# Mutations in a minibinder against a mycobacterial prephenate dehydratase

The target is the prephenate dehydratase domain of prephenate dehydratase from Mycobacterium sp.

Target sequence: RIAYLGPQGTFTESALLQMISGAMVPGGDADDTAVTPVPTDSTPAGLEAVRSGAADYACVPIENSIEGSVLPTLDSLAVGAPLQIFAELTLAVSFSIVVRPDHDGDVGTVAAFPVAAAQVRRWLAEHLPAAQLVPAHSNAAAAADVAGGRADAGISTALAAERYGLRSLAAGVVDEPNARTRFVLVGR

Starting binder sequence: SLRKDIRSNAKKIWAQVAELGADEKVIEEFKDEEEAIFGGKPEYEAMSIKDLNAAIALWQKASKLKKELEEANQ

Predicted starting complex, target first:
Amino acid sequence: RIAYLGPQGTFTESALLQMISGAMVPGGDADDTAVTPVPTDSTPAGLEAVRSGAADYACVPIENSIEGSVLPTLDSLAVGAPLQIFAELTLAVSFSIVVRPDHDGDVGTVAAFPVAAAQVRRWLAEHLPAAQLVPAHSNAAAAADVAGGRADAGISTALAAERYGLRSLAAGVVDEPNARTRFVLVGR
Amino acid sequence: SLRKDIRSNAKKIWAQVAELGADEKVIEEFKDEEEAIFGGKPEYEAMSIKDLNAAIALWQKASKLKKELEEANQ
Repeated sequence: RIAYLGPQGTFTESALLQMISGAMVPGGDADDTAVTPVPTDSTPAGLEAVRSGAADYACVPIENSIEGSVLPTLDSLAVGAPLQIFAELTLAVSFSIVVRPDHDGDVGTVAAFPVAAAQVRRWLAEHLPAAQLVPAHSNAAAAADVAGGRADAGISTALAAERYGLRSLAAGVVDEPNARTRFVLVGR
Repeated sequence: SLRKDIRSNAKKIWAQVAELGADEKVIEEFKDEEEAIFGGKPEYEAMSIKDLNAAIALWQKASKLKKELEEANQ
């Protein structure tokens, strides 16, 4: 019923779940109107799901404090059937360095989405200078690689760590501590 | 900034609508609405949900009129 960009365990899903827990979703606390998050492959897909009626709302990023406007969101809002914003939430951009709960010993490999790795590069140089980066296709995939034994540690999110039953070696890791992303809840 | 990007997008779409031959009164109404949303505020100032929705409504009005004018000019 609420579309969001990306697979489970992403920052967008975290924003949606926080909107739900904060009672920010219209009708979300009513009887059988319980929120059902539905991942989508792109922001246009999420917004189109709202326009077509396949979803009641979409949670999408609209602004990042470092990179500025989220152009796919702006472009999608400008055309097509009318949509409006019902809520917003801003999240700090921060990562969790995750390991399997039974991990003991050194970290030789770190699974990471390259963009995430760039944002924690100083932390890695300081705490895991000998570890070898193994590319992952997303922050959620990095957590999955750790859970599946393909890497010793991963750069991921607290949400993904919870989903995969992973332990956080370090939490709240980001080289730029003021990085923020603004998410909006969009409906008809 | 988000405010700057949204304002620029709105002006661009309405310029296209004007080029397609929209009524002068409609273009003047756009200018009044655009000034009400964006006027007198710094471009870096955060946009409230109210201002965002007003800007989205202005976009959607322009996009609909643009489509109608394009179809009429076929």

Every structure here is computed and every outcome is inferred from those models, with nothing measured.

## 1. What do Asn9Leu and Ile27Leu do to the starting binder?

They make it a better predicted binder, and this candidate becomes the parent sequence. In binder helix 1, Asn9 only grazes the target's Ala78, whereas leucine rests against the target's Leu74. Position 27, in helix 2, has no lasting contact either way. Pairing two nonpolar side chains is a plausible source of the gain, but neither mutation is tested alone.

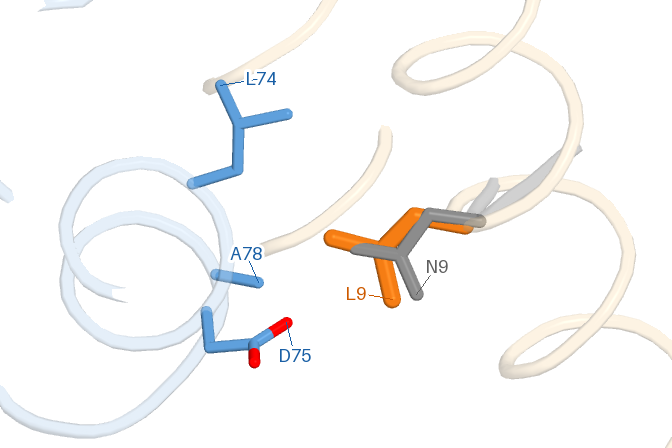
Asn9Leu is shown with the old side chain in gray, the new one in orange, and target residues Leu74, Asp75 and Ala78 in blue. The close-ups each come from a single predicted structure, whose polar contacts are dashed; some don't hold up in repeat predictions, and the text doesn't count them.

## 2. How does the binder fare with Ser48Trp and Asn53Trp?

It is a far poorer predicted binder, so the parent sequence stays. The binder's Ser48, in a loop, just brushes the target's Arg182. Asn53, in helix 3, fits against the target's Gln84 and Ile85 and hydrogen bonds to the Ile85 backbone. The candidate cannot be placed reliably on the target. Tryptophan may be too bulky to replace that small amide, though either mutation could be responsible.

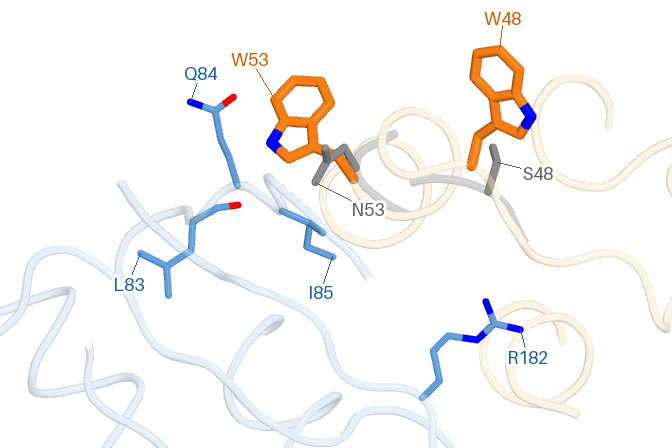
Ser48Trp and Asn53Trp appear with target residues Leu83, Gln84, Ile85 and Arg182.

## 3. What comes of Lys12Arg with Ser48Thr?

Predicted binding is about the same, and neither mutation is kept. Position 12 in helix 1 stays positively charged and makes no consistent contact, while threonine at 48 skims the target's Arg182 as serine does. The binder's Gln60 adds a hydrogen bond to the backbone of the target's Gly80, without evident benefit.

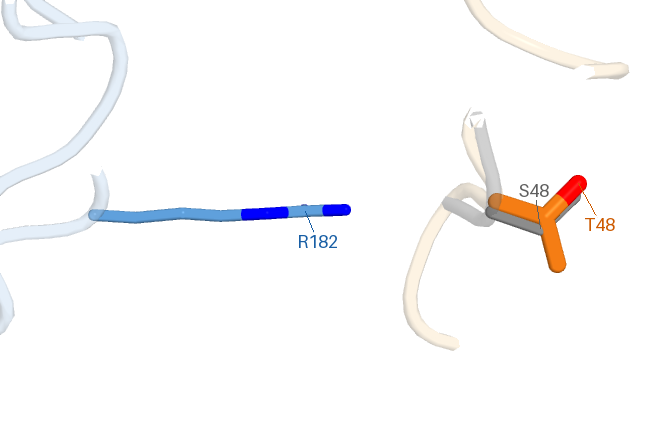
Ser48Thr is drawn beside the target's Arg182.

## 4. Where do Ser1Leu and Ile49Tyr leave the design?

They leave it a much poorer predicted binder, and both are dropped. Ser1 has only a glancing contact with the target's Ser69, but Ile49 in helix 3 nestles against Ile85, Ala87 and Glu88 on a target strand. The candidate has no dependable bound model from which to read new contacts. A larger, hydroxyl-bearing ring may fit that strand badly, although Ser1Leu could also contribute.

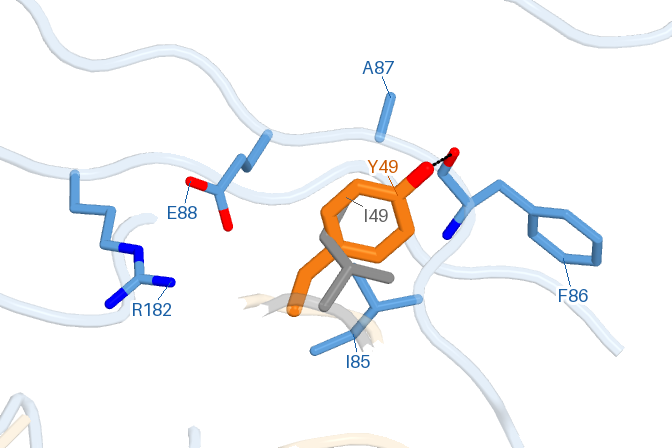
Ile49Tyr is shown with target residues Ile85, Phe86, Ala87, Glu88 and Arg182.

## 5. What happens with Met47Gln and Trp59Glu?

The result is a poorer predicted binder, and the parent sequence stands. Loop residue 47 hydrogen bonds to the target's Arg182 through its own backbone, and glutamine preserves that bond. Trp59 in helix 3 covers the target's Leu74, Leu77 and Ala78, of which glutamate reaches only Ala78. The binder's Leu52 also loses the target's Ile62. A charge beside a nonpolar patch may be costly, but its effect is not separated from that of Met47Gln.

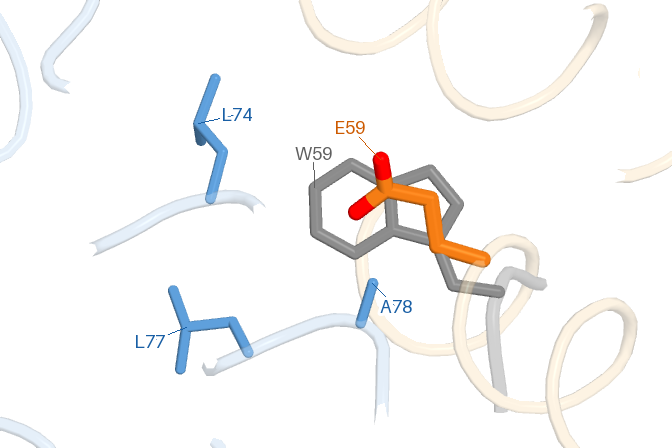
Trp59Glu appears with target residues Leu74, Leu77 and Ala78.

## 6. What is the effect of Ile6Ala alone?

This single mutation gives a better predicted binder and joins the parent sequence. Ile6 in helix 1 presses against the target's Leu74, which alanine hardly reaches, and the neighboring binder residue Asp5 gains contact with the target's Leu71. The smaller side chain may let the helix settle more comfortably, and alanine generally favors helices. Giving up a hydrophobic contact can evidently improve a prediction.

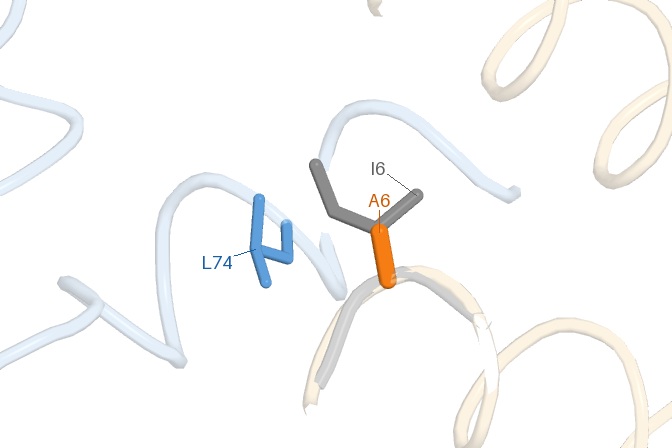
Ile6Ala is drawn next to the target's Leu74.

## 7. How do Asp5Trp and Ile49Arg compare with the parent sequence?

Together they yield a poorer predicted binder and are set aside. Tryptophan at 5 still lies against the target's Ser69 and Leu71 but lacks aspartate's hydrogen bond to Ser69. Arginine at 49 keeps the target's Ile85 and Ala87, trades Glu88 for Phe86, and bonds to the Phe86 backbone. The binder's Gln60 gains contacts, while its Asn53 loses the target's Gln84. The missing Ser69 bond or a charge on a largely nonpolar surface may outweigh the additions.

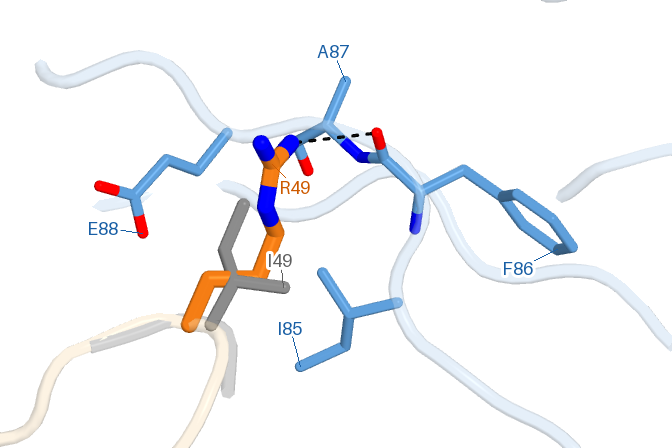
Ile49Arg is shown with target residues Ile85, Phe86, Ala87 and Glu88.

## 8. What follows from Trp59Thr and Gln60Asn?

The candidate is a slightly poorer predicted binder and is not retained. Threonine at 59 touches the target's Ala78 but gives up Leu74 and Leu77. Shortening the amide at 60 moves its hydrogen bonds from the target backbone at Leu77 and Val79 to Ala78 and Gly80, and adds contact with Pro82. Threonine's short, branched side chain may suit this helical site less well, though both mutations alter the interface.

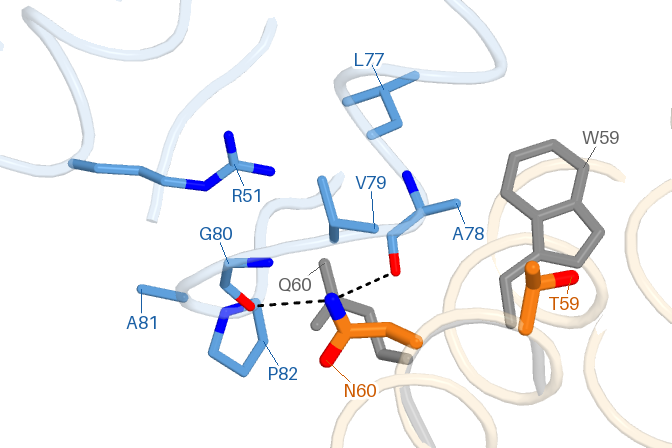
Trp59Thr and Gln60Asn appear with target residues including Leu77, Ala78, Val79, Gly80 and Pro82.

## 9. What does Leu9Lys do?

It gives a comparable predicted binder, so leucine stays. Lysine keeps the contact with the target's Leu74, presumably through its hydrocarbon stem, and adds a salt bridge to Asp75. Elsewhere, the binder's Leu2 and Gln60 gain contacts, while its Asp5 and Trp59 lose the target's Leu71 and Leu77, respectively. These shifts may cancel, and a salt bridge often adds little because both charges must shed water.

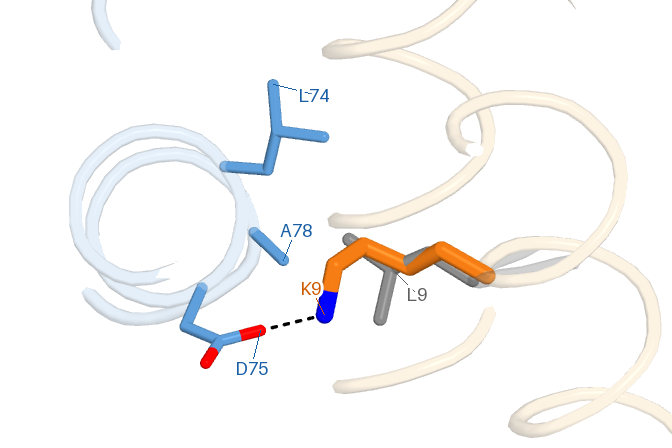
Leu9Lys is drawn with target residues Leu74, Asp75 and Ala78.

## 10. How does the pairing of Asp5Arg and Met47Glu turn out?

A far poorer predicted binder results, and the parent sequence is unchanged. Arginine at 5 retains the hydrogen bond to the target's Ser69 but leaves Leu71 for Gly68. Glutamate at 47 keeps the backbone bond to the target's Arg182 and adds a salt bridge with it. The binder's Ile49 and Leu52 lose the target's Glu88 and Ile62, respectively, and its Leu2 shifts. The binder may sit less snugly, but the contacts do not fully explain so large a drop.

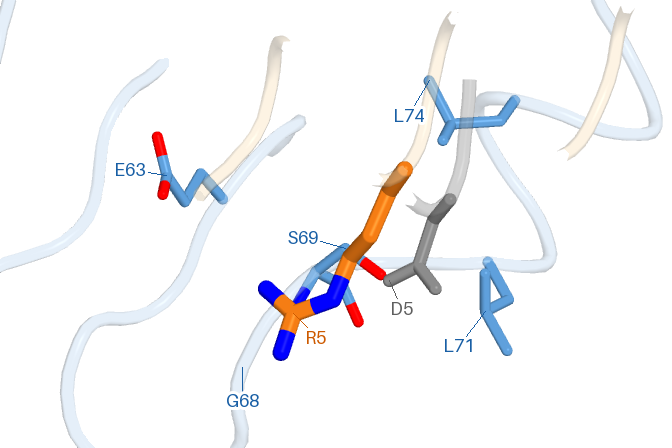
Asp5Arg is shown with target residues Glu63, Gly68, Ser69, Leu71 and Leu74.

## 11. What about Trp59Gln together with Gln60Asn?

Predicted binding is essentially level with the parent sequence, which is retained. Glutamine at 59 meets the target's Ala78 but not Leu74 or Leu77. Asparagine at 60 bonds to the target backbone at Leu77 and Ala78 and touches Pro82. Tryptophan's broad coverage is therefore dispensable in this setting. Candidate 8 differs only in having threonine at 59, so glutamine seems a little more suitable, perhaps because it is more at home in a helix.

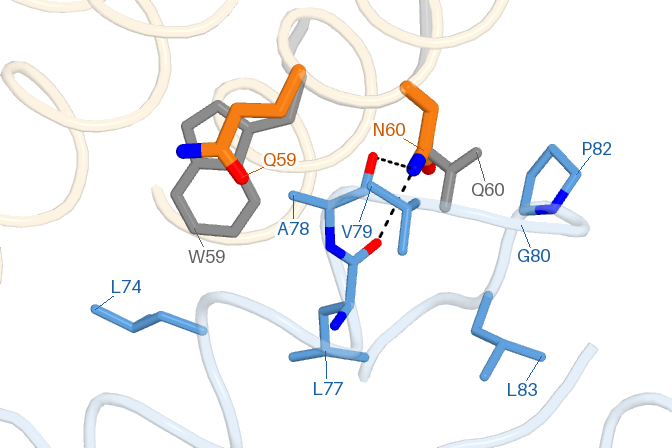
Trp59Gln and Gln60Asn appear with target residues including Leu74, Leu77, Ala78, Val79 and Pro82.

## 12. How does the design respond to Leu2Lys?

It is neither a better nor a poorer predicted binder, and the mutation is left out. Leu2 in helix 1 leans on the target's Glu63 and Leu74, whereas lysine instead bonds through its backbone to the target's Ser69. The binder's Ser1 picks up contacts with all three, which may compensate, even as its Asp5 and Trp59 lose some packing.

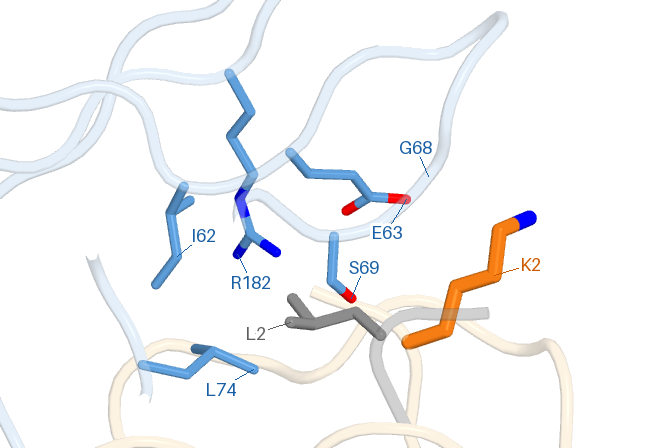
Leu2Lys is drawn with target residues including Ile62, Glu63, Ser69 and Leu74.

## 13. What if Leu9Lys is combined with Trp59Thr?

The combination is a poorer predicted binder and goes no further. Lysine again forms a salt bridge with the target's Asp75, but now misses Leu74, and threonine keeps only the target's Ala78. Since Leu9Lys alone is neutral, the comparison points to Trp59Thr in this background. Withdrawing both side chains from the target's Leu74 may leave it too exposed.

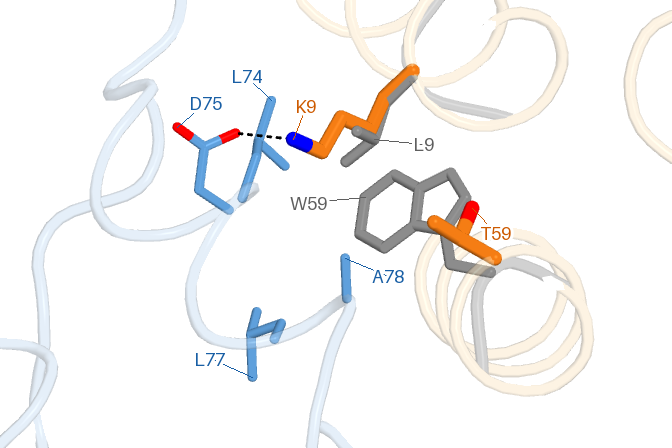
Leu9Lys and Trp59Thr are shown with target residues Leu74, Asp75, Leu77 and Ala78.

## 14. What is the outcome of Ala62Gln and Lys67Ala?

This candidate is a slightly better predicted binder, and both mutations enter the parent sequence. Neither helix 3 position has a persistent target contact before or after, and the binder's Trp59 loses touch with the target's Leu77. The contacts do not explain the small gain.

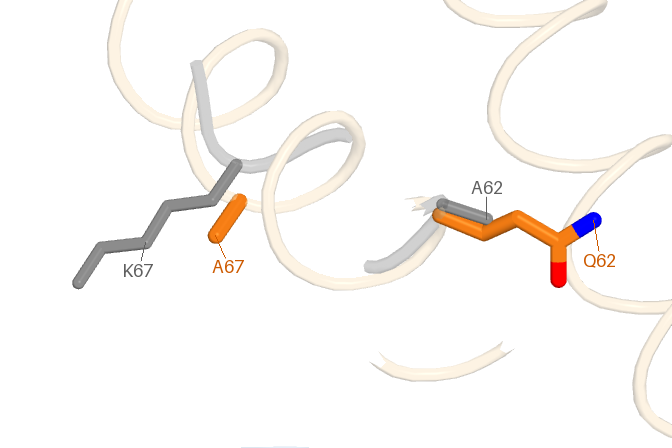
Ala62Gln and Lys67Ala are shown with no target residue near enough to draw.

## 15. How do Glu28Ala and Asp32Ala affect the design?

Predicted binding hardly moves, so neither is adopted. Both remove negative charges from helix 2, at positions that do not steadily engage the target with either side chain. The binder's Leu2 gains a backbone hydrogen bond to the target's Ser69, while its Gln60 and Ser63 lose their contacts with the target's Val79.

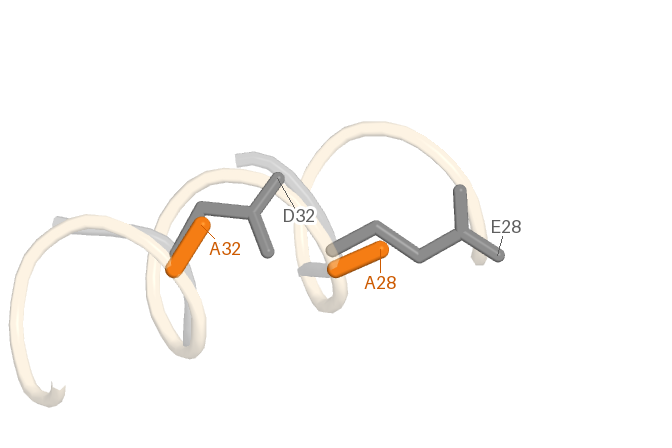
Glu28Ala and Asp32Ala appear without target residues, none being close enough to draw.

## Which design comes out ahead, and what does this target want?

Candidate 14 is the best overall, carrying Ile6Ala, Asn9Leu, Ile27Leu, Ala62Gln and Lys67Ala. It is a far better predicted binder than the start, with moderate confidence in its modelled interface.

Final binder sequence: SLRKDARSLAKKIWAQVAELGADEKVLEEFKDEEEAIFGGKPEYEAMSIKDLNAAIALWQKQSKLKAELEEANQ

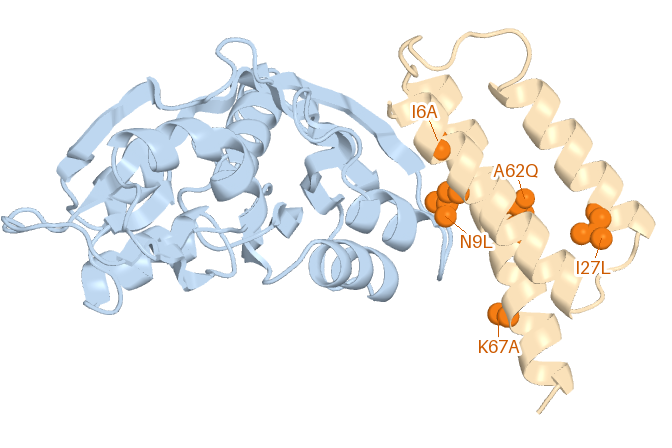
The final complex shows the target in pale blue, the binder in pale orange, and side chains that differ from the start as orange spheres.

The predictions favor a binder whose helix 3 lays the aliphatic Ile49, Leu52 and Ile56 around the target's Ile85. Neutral polar side chains at 53, 60 and 63 hydrogen bond to the target backbone, while the binder's backbone at 47 meets the target's Arg182. Tryptophan suits position 59, though glutamine serves about as well alongside Asn60.

In helix 1, they favor a small alanine at 6 and keep aspartate at 5, against the target's Ser69 and Leu71. Leucines at 2 and 9 cover the target's Leu74, and lysine is tolerated at either position as a single mutation.

The predictions disfavor candidates with bulky replacements at 5, 49 or 53, or with glutamate or threonine at 59, although each of these comes paired with another mutation. New salt bridges to the target's Asp75 or Arg182 yield no better predicted binder in the candidates that form them, suggesting that close fit matters more here than added charge pairs.